Target, a transthyretin-like family protein from Rhabditida (possibly one domain of it): MHFLTKLLLCALIGFSFAFRKQGVAVKGRLMCGGIPLRNAKVKIYDLDRNPGDSDDLLDENFTDKDGRFALTGTTRELTDIEPVLYIYHDCEDGIRPCQKRITVDVPKRFIHRGRPTDWMDVGTMELSMTYPNQDRSCDN

Starting binder, a nanobody of 112 residues: EVQLVESGGGLVQAGGSLRLSCVASGIIFSDSIMAWYRQPPGNERDWVATILSSGTYPADSVKGRFTVSRDNAKNTLYLQMNSLEPEDTATYYCWDYDTMIWGQGTLVTVSS

This is the structural model for those sequences.
């Protein structure tokens, strides 16, 4: 009885160390020239600062008919995650190859242990404006 | 700590004007991207206007009636509201893009 109880407690402690669940929830609305930007790809990645290691996709979706999106991503990592939101768009870009990509850093207060309880709301973004951290990407 | 504090709300008759203020602390105010939002009673928060270093962009519903501006020396964002209508009744919020921080809100009531 005592031996099995001690074995079970050790297993539960080891199980808890293996499960460092971290979560993030991000929402917003995209516009182009005052018109909802439909079917724009949005992604949450967990960035890996180490060379040679790949970033982890946590969630992705497309904006709806009103330009709205909501993403939730959870992962199990031993270290704190570094999530970013990627927004891909062609607003005022003509037919140029590769999309514009905006990178929005996720403030630490929106990174939750377990299921996310607060939404990071990026608000309404008018993508005809010049946002910081915008580059071009063919990897959408 | 980052804080945004709105003021200037109140009761006004339709056709009237109000000027809202948002005093910011704890952010680099110059060239910040900031916005005004409003939440009508019982409704979702709606975007009103955004200001960047490159200019301003109002929502269609307030274009020509509301003007957003800033005073960098006072770390203050302004919303000049003219030709107010009863549907402009809402709690108005200031918001900062870089920090994703909201202010506490200031209530504007437009009576007919």
């Amino acid at each position: 009885m005592h031996f099995l109880t001690k074995l079970l407690l050790c297993a539960l402690i080891g199980f808890s160390f293996a499960f460092r669940k971290q979560g993030v929830a991000v929402k917003g609305r995209l516009m182009c020239g005052g018109i909802p930007l439909r079917n724009a790809k949005v992604k949450i990645y967990d960035l890996d600062r180490n060379p040679g290691d790949s970033d982890d996709l946590l969630d992705e979706n497309f904006t709806d008919k009103d330009g709205r999106f909501a993403l939730t991503g959870t992962t199990r990592e031993l270290t704190d995650i570094e999530p970013v939101l990627y927004i891909y768009h062609d607003c005022e870009d003509g037919i140029r190859p590769c999309q514009k990509r905006i990178t929005v850093d996720v403030p630490k207060r929106f990174i939750h242990r377990g299921r996310p309880t607060d939404w990071m709301d990026v608000g309404t973004m008018e993508l005809s404006m010049t946002y910081p951290n915008q580059d071009r990407s063919c990897d959408n | 700590e980052v804080q945004l504090v709105e003021s200037g709300g109140g009761l006004v008759q339709a056709g009237g004007s109000l000027r809202l203020s948002c005093v910011a602390s704890g952010i680099i105010f110059s060239d910040s991207i900031m916005a005004w939002y409003r939440q009508p009673p019982g409704n979702e928060r709606d975007w009103v206007a955004t200001i960047l270093s490159s200019g301003t962009y109002p929502a269609d519903s307030v274009k020509g009636r509301f003007t957003v501006s800033r005073d960098n020396a006072k770390n203050t964002l302004y919303l000049q509201m003219n030709s107010l209508e009863p549907e402009d009744t809402a709690t108005y919020y200031c918001w900062d893009y870089d920090t994703m921080i909201w202010g506490q809100g200031t209530l504007v009531t437009v009576s007919s």

Residues were numbered sequentially along each chain, so the nanobody numbers do not follow an antibody scheme. All structures and binding effects described here were computed, and only experiments could confirm them.

The site on the target combined a strand (Thr124 to Glu126), the loops on either side of it (Met120 to Gly123 and Ser128 to Pro132), a loop glycine pair (Gly33 and Gly34), and a short helical stretch holding Arg109 and Phe110. It was largely apolar, with charge at Arg109 and Glu126.

In the starting model, the binder's CDR1 placed Ile33 against target Tyr131 and Pro132. CDR2 placed Leu52 on Met129, while Tyr57 lay against Glu126 and Met129 and its side chain hydrogen-bonded to the backbone of Gly34. In CDR3, Trp95 met Val122, Tyr97 met Met125 and Tyr131, and Met100 sat among Phe110, Met120 and Val122. The backbones of binder Thr99 and Met100 hydrogen-bonded to Arg109, which Ile101 also touched. From the framework, Trp47 lay on Thr124, and the Tyr37 side chain hydrogen-bonded to that residue's backbone.

## Mutant 1: Y97E

This CDR3 replacement is predicted to be harmful, by a large margin, and the working design was kept. Tyr97 had rested on target Met125 and Tyr131; with Glu97 the modelling gave no dependable placement of the binder. A likely reason is that glutamate brought a negative charge to a spot where an aromatic ring had met largely apolar side chains.

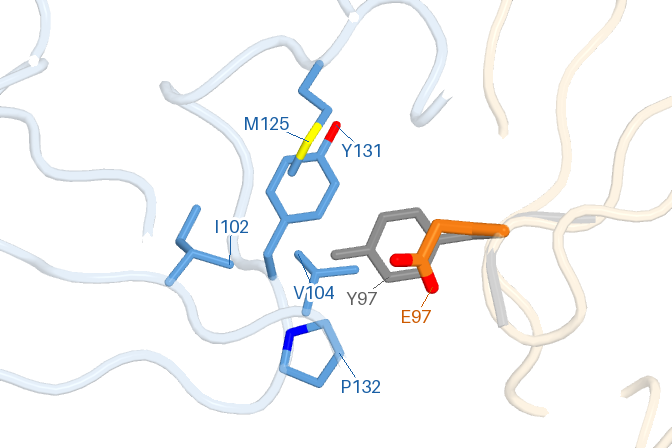
Y97E laid onto the earlier design's pose, with the old side chain gray, the new one orange, and target residues including Met125, Tyr131 and Pro132 blue. In every panel, a dashed line is a polar contact in that particular model; some don't hold up in repeat predictions, and the text doesn't count them.

## Mutant 2: I101V

Computed binding went down sharply with this replacement near the end of CDR3, so the starting sequence remained the working design. Ile101 had packed against target Arg109, and no trustworthy complex was predicted with Val101. Valine is only slightly smaller and equally apolar, so the single lost contact does not really explain so large a fall.

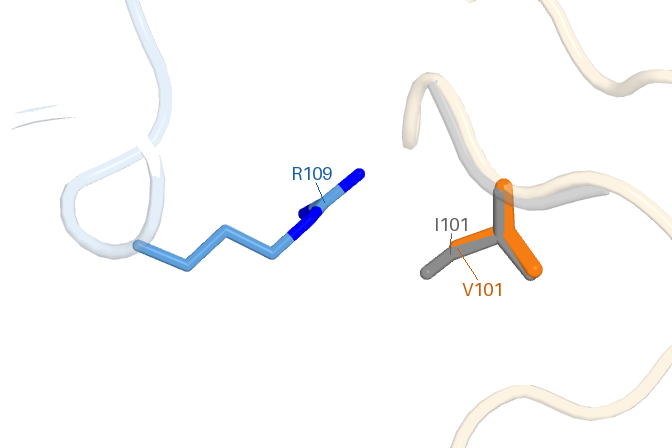
Close-up of I101V beside target Arg109.

## Mutant 3: Y97V

Valine at position 97 is predicted to be strongly harmful, and the replacement was not carried forward. The old tyrosine had covered target Met125 and Tyr131, whereas the Val97 model did not settle on a credible interface. Valine is apolar but much smaller than tyrosine, so it probably could not fill the same space.

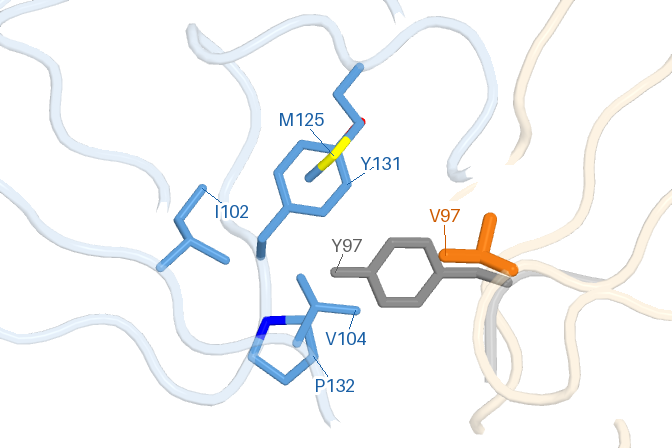
Y97V laid onto the earlier design's pose, with target Val104, Met125, Tyr131 and Pro132 among the residues drawn.

## Mutant 4: Y97W

Tryptophan at the same position also sent computed binding down by a large amount, leaving the working design unchanged. It kept an aromatic side chain where Tyr97 had met target Met125 and Tyr131, yet the predicted complex was again unreliable. The extra bulk may have been hard to fit, although without a dependable model that stays a guess.

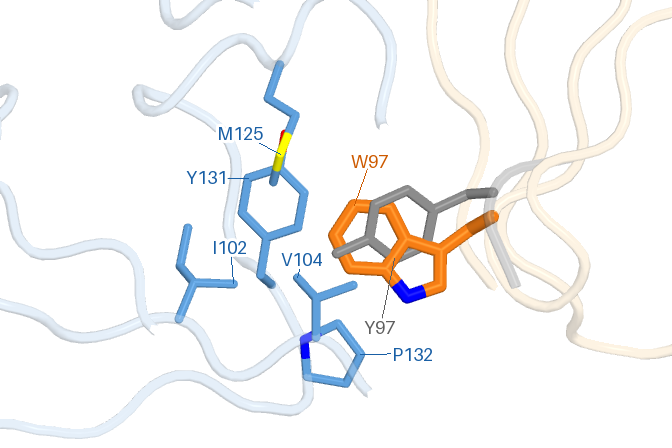
Close-up of Y97W with target Met125, Tyr131 and Pro132 among the residues drawn.

## Mutant 5: T99S + M100K

This CDR3 pair is predicted to be very harmful, and neither replacement was kept. Thr99 and Met100 had each used their backbone to hydrogen-bond to target Arg109, and the Met100 side chain had also packed on Phe110, Met120 and Val122. No firm interface was predicted for the pair. A charged lysine in that apolar pocket, close to the positive Arg109, is a plausible cause, but the pair does not separate it from T99S.

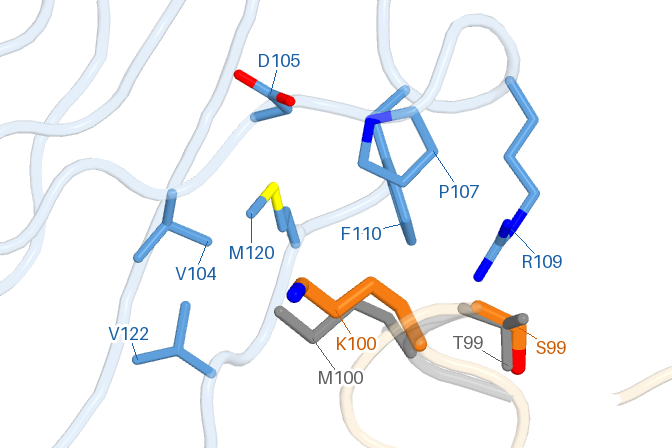
T99S + M100K laid onto the earlier design's pose, with target Arg109, Phe110, Met120 and Val122 among the residues drawn.

## Mutant 6: Y57W

Replacing this CDR2 tyrosine lowered computed binding severely, and Tyr57 stayed in the working design. Its side chain had hydrogen-bonded to the backbone of target Gly34 while its ring lay against Glu126 and Met129. With Trp57 the binder's position could not be predicted with confidence. Tryptophan is larger and has no hydroxyl, and either difference could have mattered.

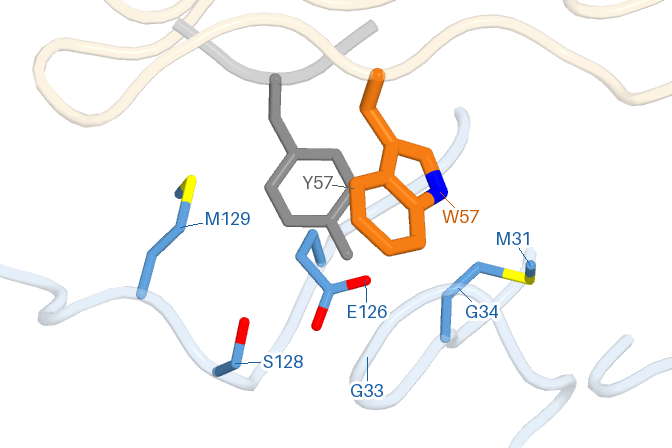
Close-up of Y57W with target Gly33, Gly34, Glu126 and Met129 among the residues drawn.

## Mutant 7: I33S

Serine in CDR1 is predicted to be harmful, again to a large degree, so the design went on with Ile33. That isoleucine had packed on target Tyr131 and Pro132; Ser33 left the modelled complex uncertain. Serine is small and polar, and it probably offered too little apolar surface to cover those two residues.

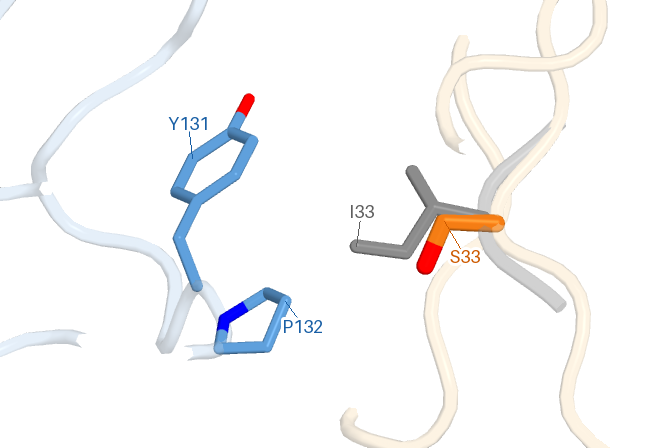
I33S laid onto the earlier design's pose, beside target Tyr131 and Pro132.

## Mutant 8: W95P + Y97K

Computed binding dropped steeply for this CDR3 pair, and both original residues were retained. Trp95 had packed on target Val122, and Tyr97 on Met125 and Tyr131. Neither new side chain had a well-defined place in the prediction. The pair removed two aromatic rings and added a positive charge, but the trial cannot say which replacement did the damage.

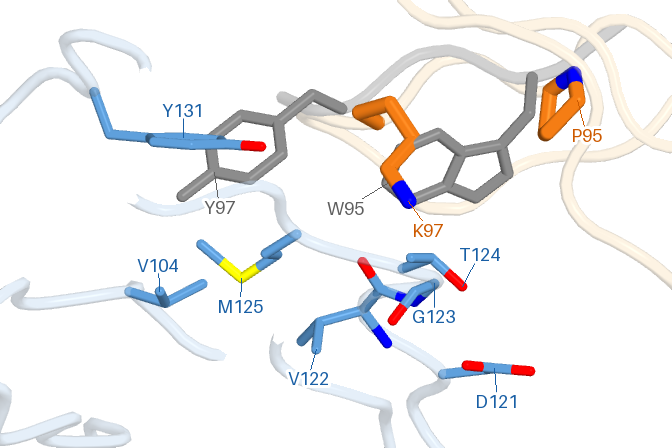
W95P + Y97K laid onto the earlier design's pose, with target Val122, Met125 and Tyr131 among the residues drawn.

## Mutant 9: I33Y

Tyrosine in CDR1 is predicted to be strongly harmful, and Ile33 was kept once more. The isoleucine had sat on target Tyr131 and Pro132, and replacing it with Tyr33 left no convincing bound arrangement. Tyrosine is considerably bigger than isoleucine, so crowding is a reasonable inference.

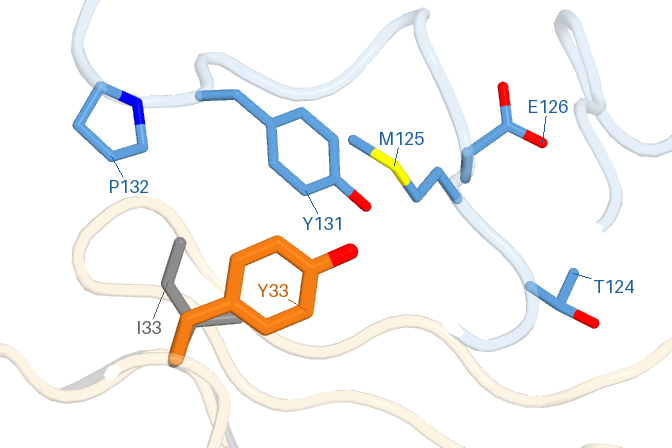
I33Y laid onto the earlier design's pose, with target Tyr131 and Pro132 among the residues drawn.

## Mutant 10: M100F

This single CDR3 replacement is predicted to be helpful, with a large gain, and it became the new working design. Met100 had packed on target Phe110, Met120 and Val122. Phe100 kept all three, added Val104 and Pro107, and preserved the backbone hydrogen bond to Arg109. A broad aromatic ring suits an apolar pocket like this one, which probably accounts for much of the gain.

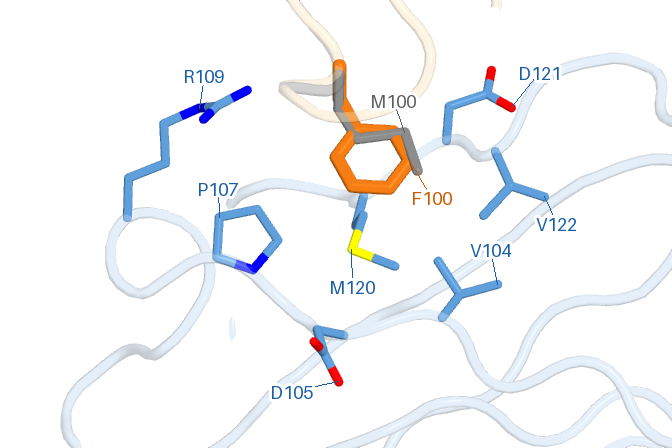
Close-up of M100F with target Val104, Pro107, Met120 and Val122 among the residues drawn.

## Mutant 11: Y97L + T99N

Computed binding went up plainly with this pair, and both replacements joined Phe100 in the working design. Leu97 packed on target Val122 instead of Met125 and Tyr131, while Asn99 kept the backbone hydrogen bond to Arg109 that Thr99 had made. Elsewhere, binder Trp47 gained contact with Glu126 and Phe100 with Asp121. Leucine is apolar and suits Val122, but the gain belongs to the pair, since neither replacement was tried alone.

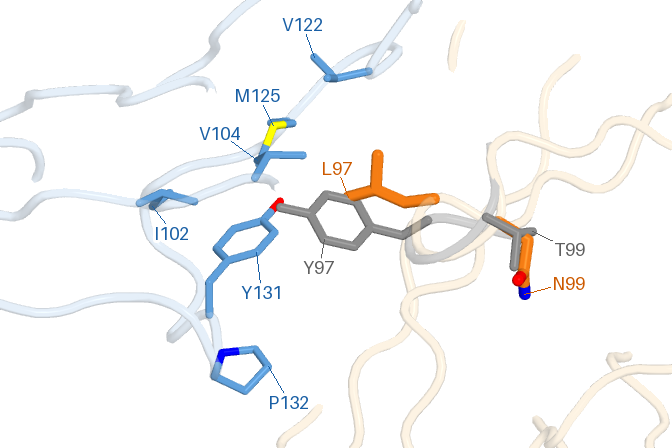
Close-up of Y97L + T99N with target Val122, Met125 and Tyr131 among the residues drawn.

## Mutant 12: L52F + F100N

The pair is predicted to be very harmful, and the working design did not change. CDR2 Leu52 had packed on target Met129 and Tyr131. Phe100 had filled the pocket formed by Val104, Pro107, Phe110, Met120, Asp121 and Val122. No reliable interface was modelled for the pair. Small, polar asparagine is a poor substitute for phenylalanine there, though L52F may also have contributed.

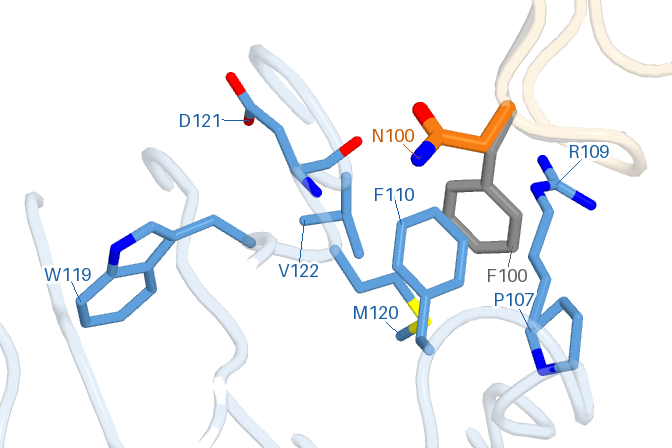
F100N, from the L52F + F100N mutant, laid onto the earlier design's pose with target Pro107, Phe110, Met120 and Val122 among the residues drawn.

## Mutant 13: I33L + I101Y

Together these replacements are predicted to be harmless, with computed binding about level, and the working design was left as it was. Leu33 still packed on target Pro132 but no longer on Tyr131. Tyr101 packed on Arg109, which Ile101 had only grazed, while Phe100 lost its contact with Asp121. The small gains and losses may have offset each other.

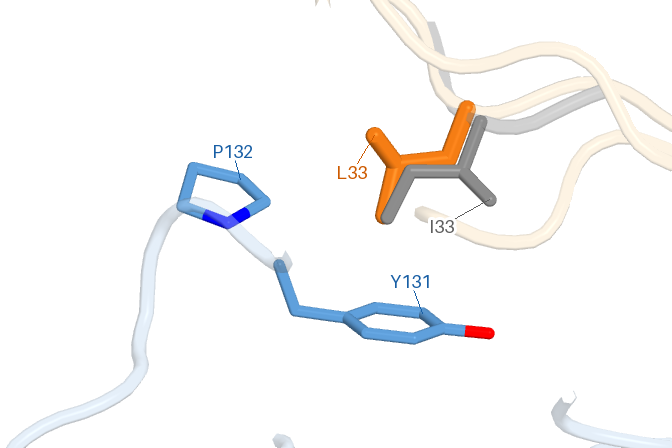
Close-up of I33L, from the I33L + I101Y mutant, beside target Tyr131 and Pro132.

## Mutant 14: Y57D + F100P

Computed binding fell heavily with this pair, and neither replacement was adopted. By this stage Tyr57 packed on target Gly33, Glu126 and Met129, and Phe100 still occupied its apolar pocket. The new pair gave no settled complex. It removed two aromatic rings and placed a negative aspartate where Tyr57 had met the negative Glu126, but the separate effects remain unknown.

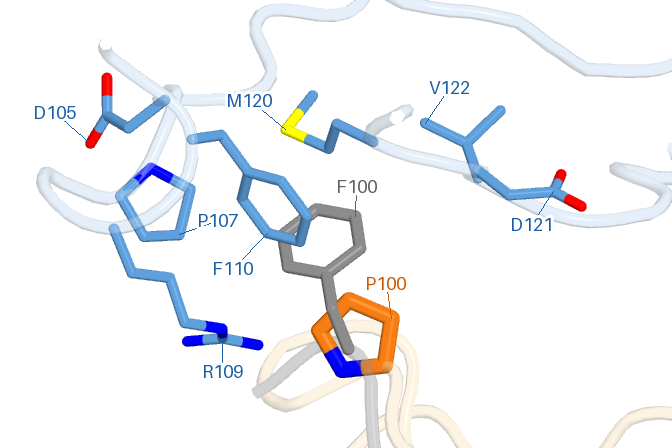
F100P, from the Y57D + F100P mutant, laid onto the earlier design's pose with target Pro107, Phe110, Met120 and Val122 among the residues drawn.

## Mutant 15: T50H + Y57L

This CDR2 pair is predicted to be harmful, again by a wide margin, so Thr50 and Tyr57 stayed. Here the interface was modelled clearly. The His50 side chain hydrogen-bonded to the backbone of target Thr124 and packed on Glu126 and Met129. Leu57 kept Glu126 and Met129 but lost Gly33, and Trp47 lost Glu126. These modest losses, set against new contacts, do not fully explain the size of the drop.

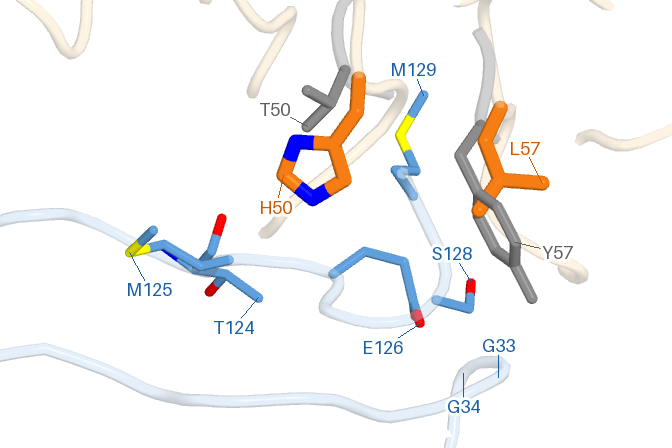
Close-up of T50H + Y57L with target Gly33, Thr124, Glu126 and Met129 among the residues drawn.

## Mutant 16: N99T + F100N

Computed binding went down greatly, and the working design kept Asn99 and Phe100. N99T restored the starting residue at a position that touched target Arg109 through its backbone, while F100N again removed the ring from the apolar pocket. The predicted pose was not dependable. Losing that ring is the likelier cause, although the pair does not prove it.

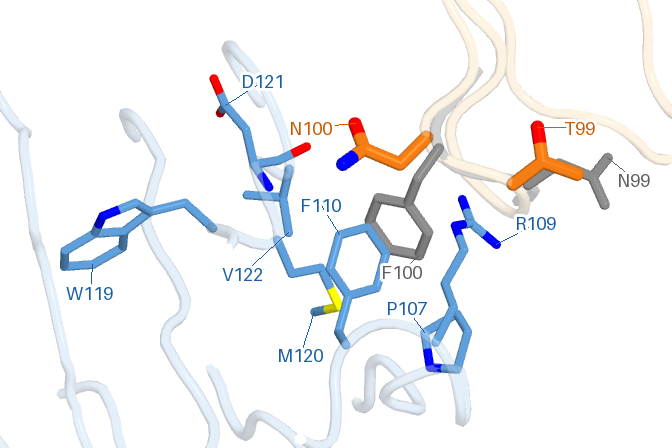
N99T + F100N laid onto the earlier design's pose, with target Arg109, Phe110, Met120 and Val122 among the residues drawn.

## Mutant 17: F100K

Lysine alone at position 100 is predicted to be strongly harmful, and Phe100 was retained. The phenylalanine had packed on target Val104, Pro107, Phe110, Met120, Asp121 and Val122; with Lys100, no credible binding arrangement emerged. A charged, flexible chain is a poor match for a mostly apolar pocket, and the nearby positive Arg109 may have made it worse.

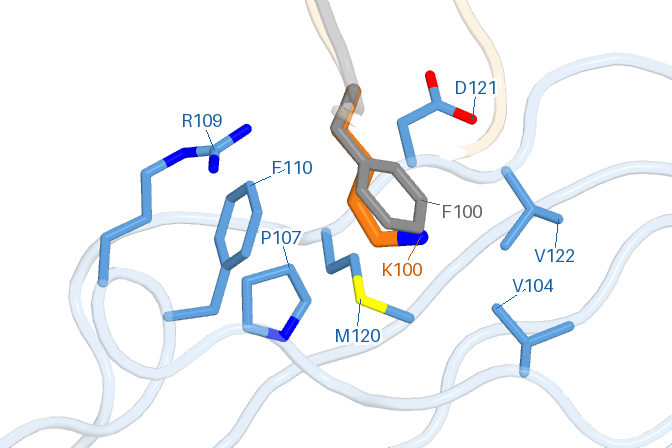
F100K laid onto the earlier design's pose, with target Val104, Arg109, Phe110, Met120 and Val122 among the residues drawn.

## The final design

The best design overall carried M100F + Y97L + T99N, with a large predicted improvement over the start and a confidently modelled interface: EVQLVESGGGLVQAGGSLRLSCVASGIIFSDSIMAWYRQPPGNERDWVATILSSGTYPADSVKGRFTVSRDNAKNTLYLQMNSLEPEDTATYYCWDLDNFIWGQGTLVTVSS

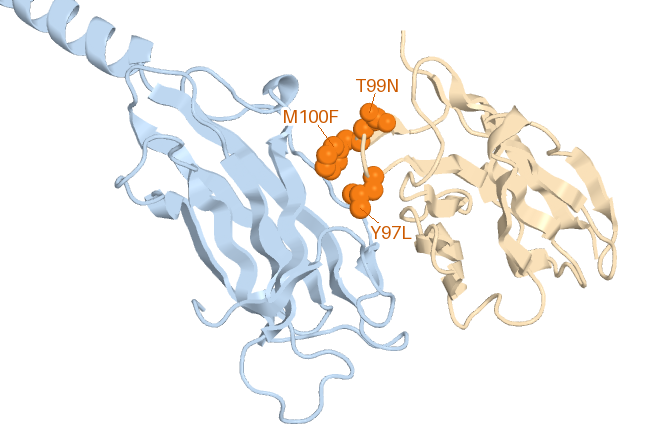
The whole final complex, with the target pale blue, the binder pale orange, and the side chains that differ from the start shown as orange spheres.

## What this target wants from a binder

The predictions favor a CDR3 built around a large aromatic side chain at position 100, set into the pocket of target Val104, Pro107, Phe110, Met120 and Val122. Phenylalanine clearly surpassed methionine there. Lysine failed on its own, and asparagine and proline failed in pairs, so charged or small polar residues are best avoided.

Next to it, position 99 reached Arg109 through its backbone with either threonine or asparagine, so the value of its side chain remains open. Position 97 favored leucine in the improved design, though only together with Asn99. Glutamate, valine and tryptophan each failed there in the starting design. Trp95, on Val122, is worth keeping, though it was changed only alongside Tyr97.

In CDR1, position 33 calls for a mid-sized apolar side chain facing Tyr131 and Pro132. Isoleucine served well and leucine was tolerated in a pair, while serine and tyrosine were predicted to be harmful. In CDR2, Tyr57 is the safest choice: tryptophan failed alone, and aspartate and leucine failed in pairs. Position 101 is less clear, since valine was harmful in the starting design but tyrosine was tolerated later, alongside I33L.

Framework residues Tyr37 and Trp47 met Thr124 throughout the confident models and were never varied, so keeping them is the cautious course.